A nanobody against a tetracycline repressor-like domain from Bosea vaviloviae

The surface covered by the nanobody was one face of a helix and the loops beside it, on the tetracycline repressor-like C-terminal domain-containing protein of Bosea vaviloviae. It combined small and aliphatic side chains with scattered charges. All structures and effects on binding described here came from a prediction model, and none was measured in a laboratory.

Target sequence: MGITRSSFYNAFESREAMFMEALERYLERSPDRALAVVPPEGSVCALITATFKTVCQSLARDVDAKGCLAVNSVGALCNVDAELGPKVAAHMVERLGRIETLLGVAVARGELPHDTDIAATALTLKTFLVGLNVMAKVAPDRAALWSAAGAMLASFGILRESVTREA

Starting nanobody sequence: QVQLQESGGGLVQPGGSLRLSCAASGRTDGIYSMSWFRQAPGKEREFVAVAILSIGRTFYADSVQGRFTVSRDDAKNTVYLQMNSLKPEDTAVYYCAITRRLGPGDSETYWGQGTQVTVSS

Structure prediction before any mutation:
Amino acid sequence: MGITRSSFYNAFESREAMFMEALERYLERSPDRALAVVPPEGSVCALITATFKTVCQSLARDVDAKGCLAVNSVGALCNVDAELGPKVAAHMVERLGRIETLLGVAVARGELPHDTDIAATALTLKTFLVGLNVMAKVAPDRAALWSAAGAMLASFGILRESVTREA
Amino acid sequence: QVQLQESGGGLVQPGGSLRLSCAASGRTDGIYSMSWFRQAPGKEREFVAVAILSIGRTFYADSVQGRFTVSRDDAKNTVYLQMNSLKPEDTAVYYCAITRRLGPGDSETYWGQGTQVTVSS
């Protein structure tokens, strides 16, 4: 008994498998990857603040790179490609879930109100990260991007500055 | 004010299971989260899981996702941690914590004494 050559090769390689591998490599190097880690101690809100700052710094450094592979992939594939669309969507949902976990810990540590709408806040943060990636292409001013991100974080009570700018 | 009683720890072989319990008593009005943390010898305390009662959601650390499950019995103010597929890396003292609202914009977190979980062959 042997495996037919056709069935073996059909199971082995696909355009979809190669694309998902590239997306995973991109996400591992993403400047927002710190949001997947719950700090063992200290402030979750400070971690979120620092991560947005790092994202703004990273985006301003390389405006010609496609820092939005995941974002562009959603737009290009989710309503067009029956194989890749669901897989890309699942990765985005997984990453949103990690932000929700982080916010849950912030609530549990008392950094955010006990009745925080975690799902809405996480979606806002994720949506803003997507927006920063897009706006960096047309407005690559690091200070402006950070000013916008800081204002958003402040409106949710998340903004933390480890070094006091005023008393 | 709030007393926490943890139980269910012990020695288990890799791949085994344990169920931890944490019962809250005393001033239990206003409890809005119940969570599990753990601390291995020589390491920092780390997040394991949380149930946010005020919104009905549960969250897990990546290292335990899919292996651990939080559940609760609201009538008893008790949270459980079902731990499956245990690994030596899960060896730690497991702490229960609850956060209670004291008033507008004011809350306090209470900690249990911990229960030892040891995973070794």

Residues are numbered sequentially along each chain, without an antibody numbering scheme. At the start, the nanobody's CDR2 lay across the target's Glu100 to Ile118, CDR1 and CDR3 met the region from Val107 to His114, and the framework reached Val38, Pro40 and Arg98. Each trial mutated the best design so far, called the template, which was replaced only when a variant ranked higher.

The first trial, I52V in CDR2, was computed to be flat for binding against the template. The nanobody's Ile52 had rested on the target's Gly104 and Val107. Valine, one carbon shorter, kept only Gly104, a loss that apparently mattered little in this setting.

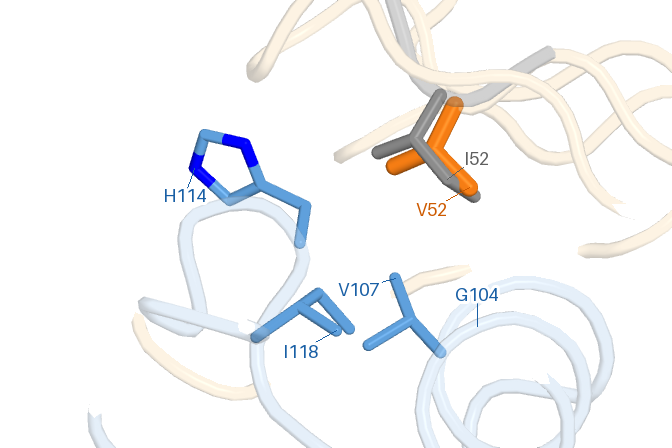
I52V near the target's Gly104, Val107, His114 and Ile118, with the old side chain in gray, the new one in orange and target residues in blue. Throughout, dashed lines are the polar contacts of just the one model drawn; the text counts only contacts that most of the models share.

For binding to the target, R57I in CDR2 was predicted to be detrimental. Arg57 had formed a salt bridge with the target's Glu100, and the variant could not be placed with confidence. Isoleucine cannot pair with a carboxylate, which may explain the result.

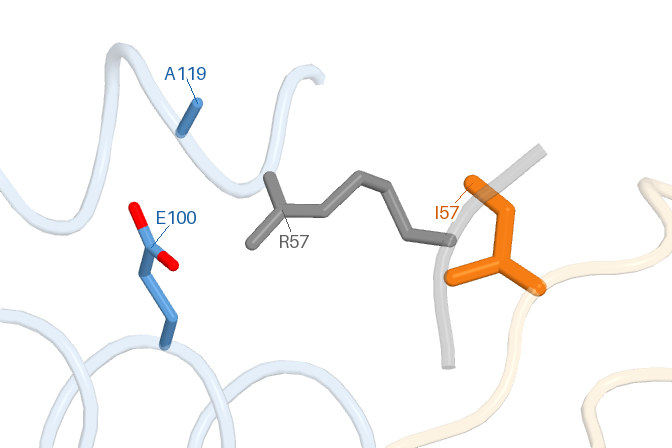
R57I beside the target's Glu100 and Ala119.

F59I, also in CDR2, was expected to weaken the complex. The ring of Phe59 had covered the target's Glu100, Thr101, Gly104 and Ile118. Glycine leaves an opening on a helix face that a flat ring can fill, and branched isoleucine, which gave no reliable pose, probably fitted it poorly.

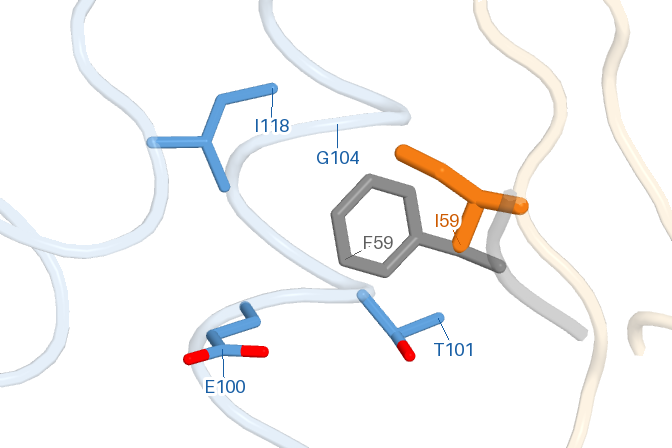
F59I among the target's Glu100, Thr101, Gly104 and Ile118.

The next trial, F59L, amounted to a predicted loss for binding. Leucine branches farther from the backbone than isoleucine, yet it too left the binding mode uncertain. Hydrophobic character alone seemed insufficient to replace the ring.

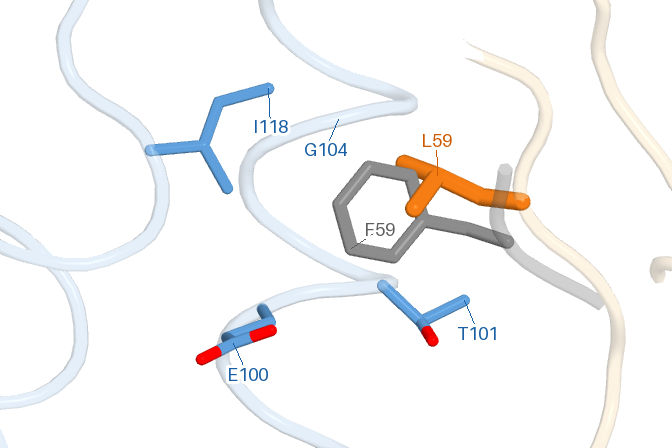
F59L with the target's Glu100, Thr101, Gly104 and Ile118.

Computed against the template, S54T/F59L was negative for binding. Ser54 in CDR2 had lain against the target's His114 and hydrogen bonded to its backbone. Threonine retains a hydroxyl, but no dependable pose emerged. Since F59L had done as much alone, the effect of S54T remained unknown.

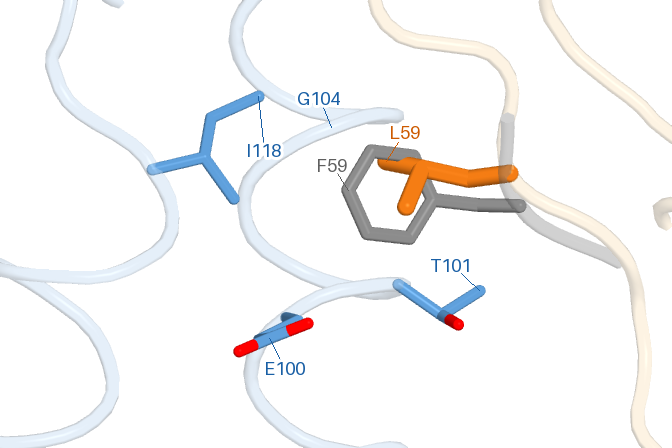
The F59L mutation of S54T/F59L, with the target's Glu100, Thr101, Gly104 and Ile118.

For predicted binding, I55V/D106G was beneficial, and it became the template. In CDR2, Ile55 had touched the target's Ile118, whereas Val55 lay against His114. Position 106 in CDR3 made no lasting contact as either aspartate or glycine. Elsewhere, framework Trp111 gained a hydrogen bond to the target's Glu41, while the nanobody's Tyr32 lost its contact with Val107 and its Arg101 left His114. The binder appeared to have settled differently, and neither mutation could be credited alone.

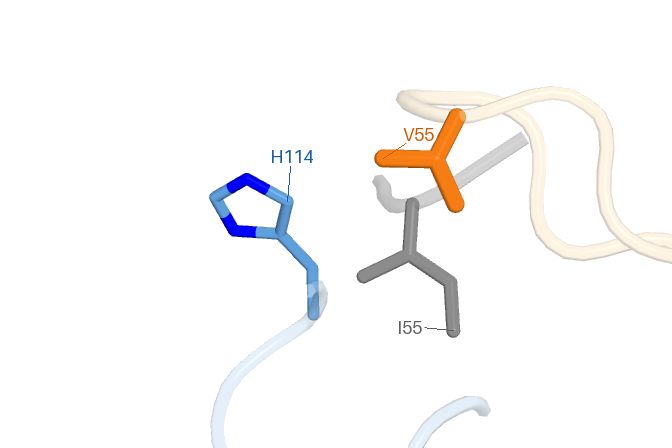
I55V beside the target's His114, with the old binder laid onto the new pose.

S107T in CDR3 was expected to strengthen the complex and was carried forward. Ser107 had only grazed the target's Arg109, but Thr107 formed a hydrogen bond with that residue's backbone. The added methyl group may have restricted the side chain and helped orient its hydroxyl.

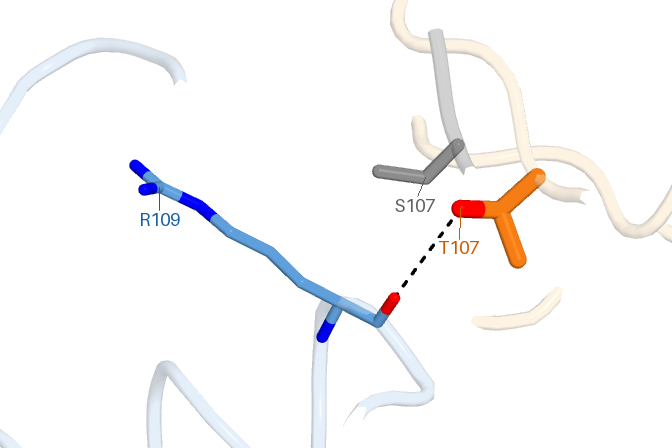
S107T next to the target's Arg109.

Repeated on this template, I52V was a loss for modelled binding. Ile52 now contacted the target's Val107 and Ala108, and valine reached only Ala108. The contact with Val107 had also vanished in the first trial without a penalty, so the value of the extra carbon seemed to depend on the surrounding interface.

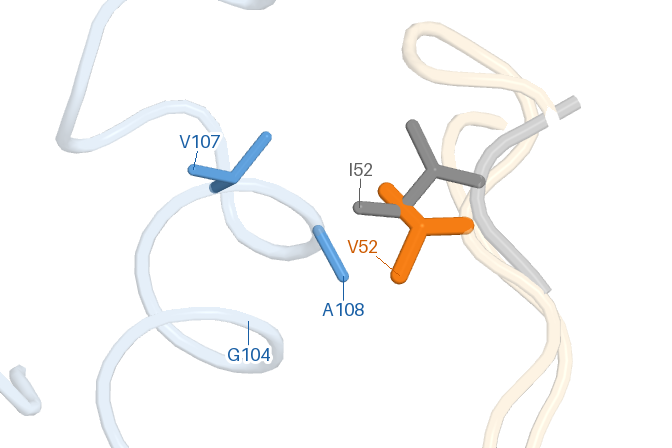
I52V facing the target's Gly104, Val107 and Ala108.

In the computed comparison, S33G in CDR1 was strongly positive for binding, and it became the template. Ser33 had pressed against the target's Ala108 and hydrogen bonded to its backbone, whereas Gly33 made a bond from backbone to backbone. New contacts also appeared between the nanobody's Phe37, Val50 and Thr109 and the target's Pro39, Val105 and Glu41, respectively. Removing the side chain probably let the two proteins approach more closely over a broad area.

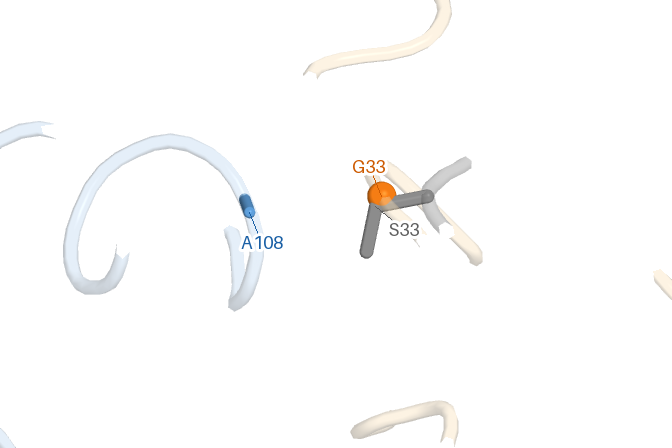
S33G at the target's Ala108.

I52V/R101L was predicted to be detrimental to binding. Ile52 had spanned the target's Gly104, Val107 and Ala108, and valine gave up Ala108. In CDR3, Leu101 removed the positive charge that Arg101 had held near the target's Arg160, but it merely brushed Gly110. Any relief of repulsion was evidently insufficient, although the two effects could not be separated.

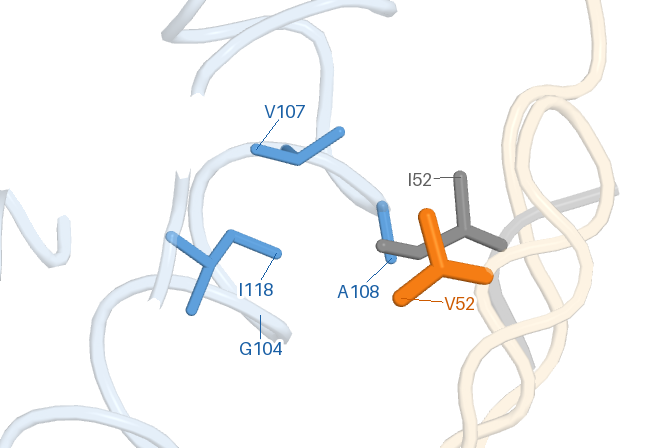
The I52V mutation of I52V/R101L, with the target's Gly104, Val107, Ala108 and Ile118.

F59V/T109S was expected to weaken the complex greatly. It removed the ring over the target's Gly104 and trimmed a methyl group from Thr109 in CDR3, which had leaned on the target's Glu41. The variant had no convincing pose. Earlier replacements of Phe59 made F59V the likelier cause, but T109S may have contributed.

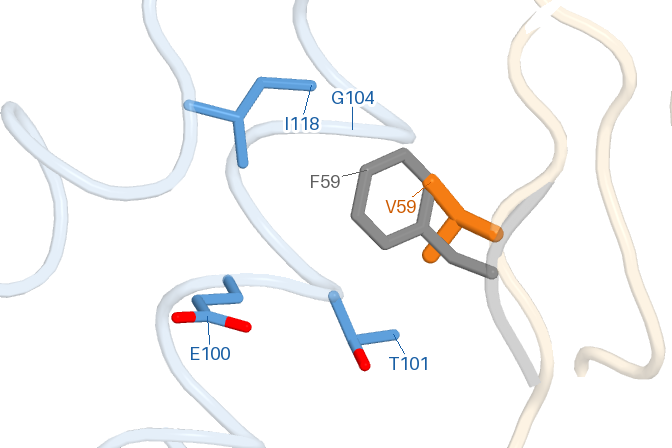
The F59V mutation of F59V/T109S, with the target's Glu100, Thr101, Gly104 and Ile118.

T99A in CDR3 made little difference to predicted binding, and the template stood. Threonine and alanine both lay against the target's Arg109. Thr99 had hydrogen bonded to the backbone of the target's Ala108 in the starting design, but its hydroxyl now seemed dispensable.

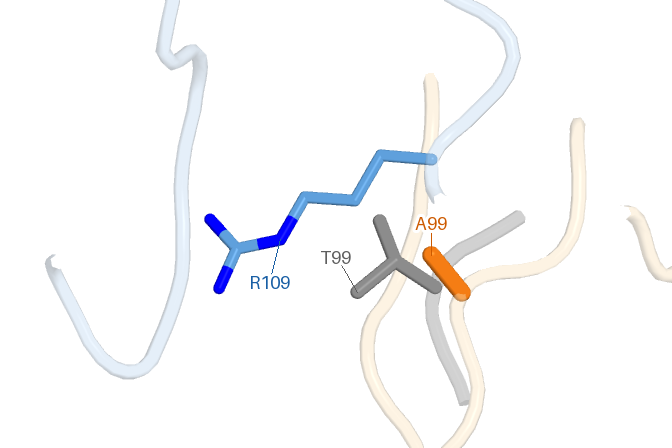
T99A against the target's Arg109.

Computed against the template, L53G in CDR2 was negative for binding. Leu53 had no persistent target contact, and glycine scarcely reached the target's His114. The nanobody's Arg57 gained hydrogen bonds to the backbone of the target's His114 and Thr116, but its Phe37 and Val50 lost their contacts with Pro39 and Val105. Leucine may have supported a loop shape that kept the wider interface seated.

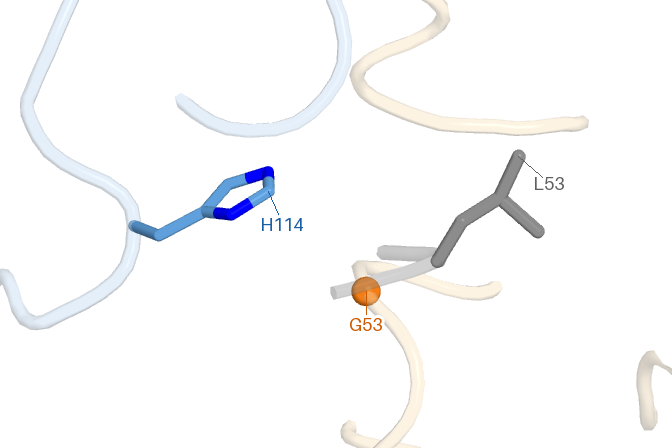
L53G near the target's His114.

For binding to the target, I52Y was predicted to be severely detrimental. Isoleucine had fitted against the target's Gly104, Val107 and Ala108, while the tyrosine variant could not be confidently positioned. A large, rigid ring was probably too much for a site so close to the helix.

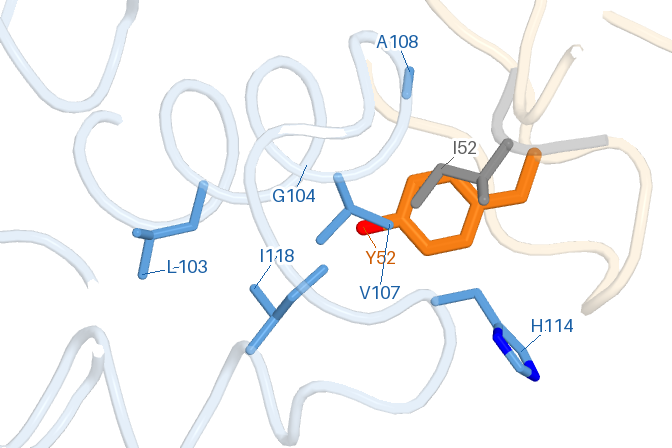
I52Y amid the target's Leu103, Gly104, Val107, Ala108, His114 and Ile118.

A51M/G105F was expected to leave the complex essentially unchanged and was not kept. Position 51 in CDR2 made only glancing contact with the target's Ala108 as either alanine or methionine. In CDR3, Gly105 had skimmed the target's Ser43 and Arg160, whereas Phe105 lay on Val163. Together, the larger side chains brought a new contact but no evident advantage.

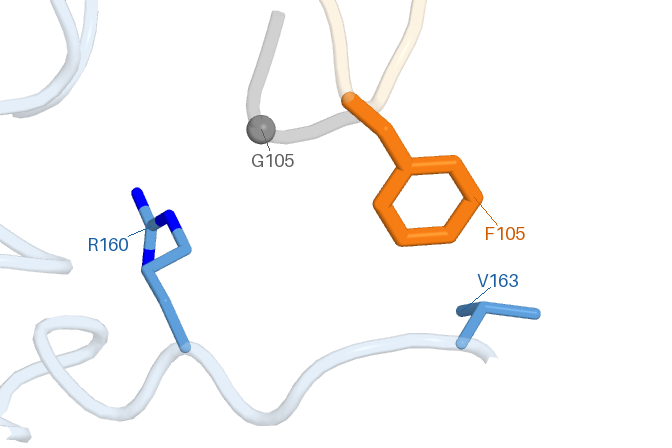
The G105F mutation of A51M/G105F, with the target's Arg160 and Val163.

The best design overall carried S33G/I55V/D106G/S107T. Its predicted binding was far better than that of the starting nanobody, and its interface was modelled with confidence.

Final nanobody sequence: QVQLQESGGGLVQPGGSLRLSCAASGRTDGIYGMSWFRQAPGKEREFVAVAILSVGRTFYADSVQGRFTVSRDDAKNTVYLQMNSLKPEDTAVYYCAITRRLGPGGTETYWGQGTQVTVSS

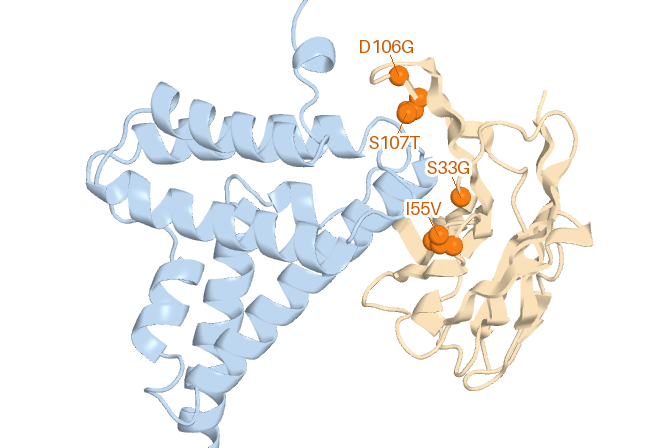
The whole final complex, with the target in pale blue, the nanobody in pale orange and the side chains that differ from the start as orange spheres.

The predictions favored a close fit to the target's helix from Glu100 to Ala108. On the nanobody, this meant glycine at 33 for a backbone bond to Ala108, isoleucine at 52 against Gly104, Val107 and Ala108, and an aromatic ring at 59 over Gly104 and its neighbors. Around this core, the nanobody's Phe37, Phe47, Val50 and Trp111 covered the target's Val38 to Glu41, Thr101 and Val105. Its Ser54 and Val55 met His114, and its Asp62 paired with Arg98.

The predictions also preferred arginine to isoleucine at nanobody position 57 and threonine to serine at 107, although neither was among the final design's main contacts. Position 99 tolerated alanine. The changes they disfavored were aliphatic replacements for Phe59, tyrosine at 52, valine there once the interface had shifted, and glycine in place of Leu53, which appeared to matter without steadily touching the target.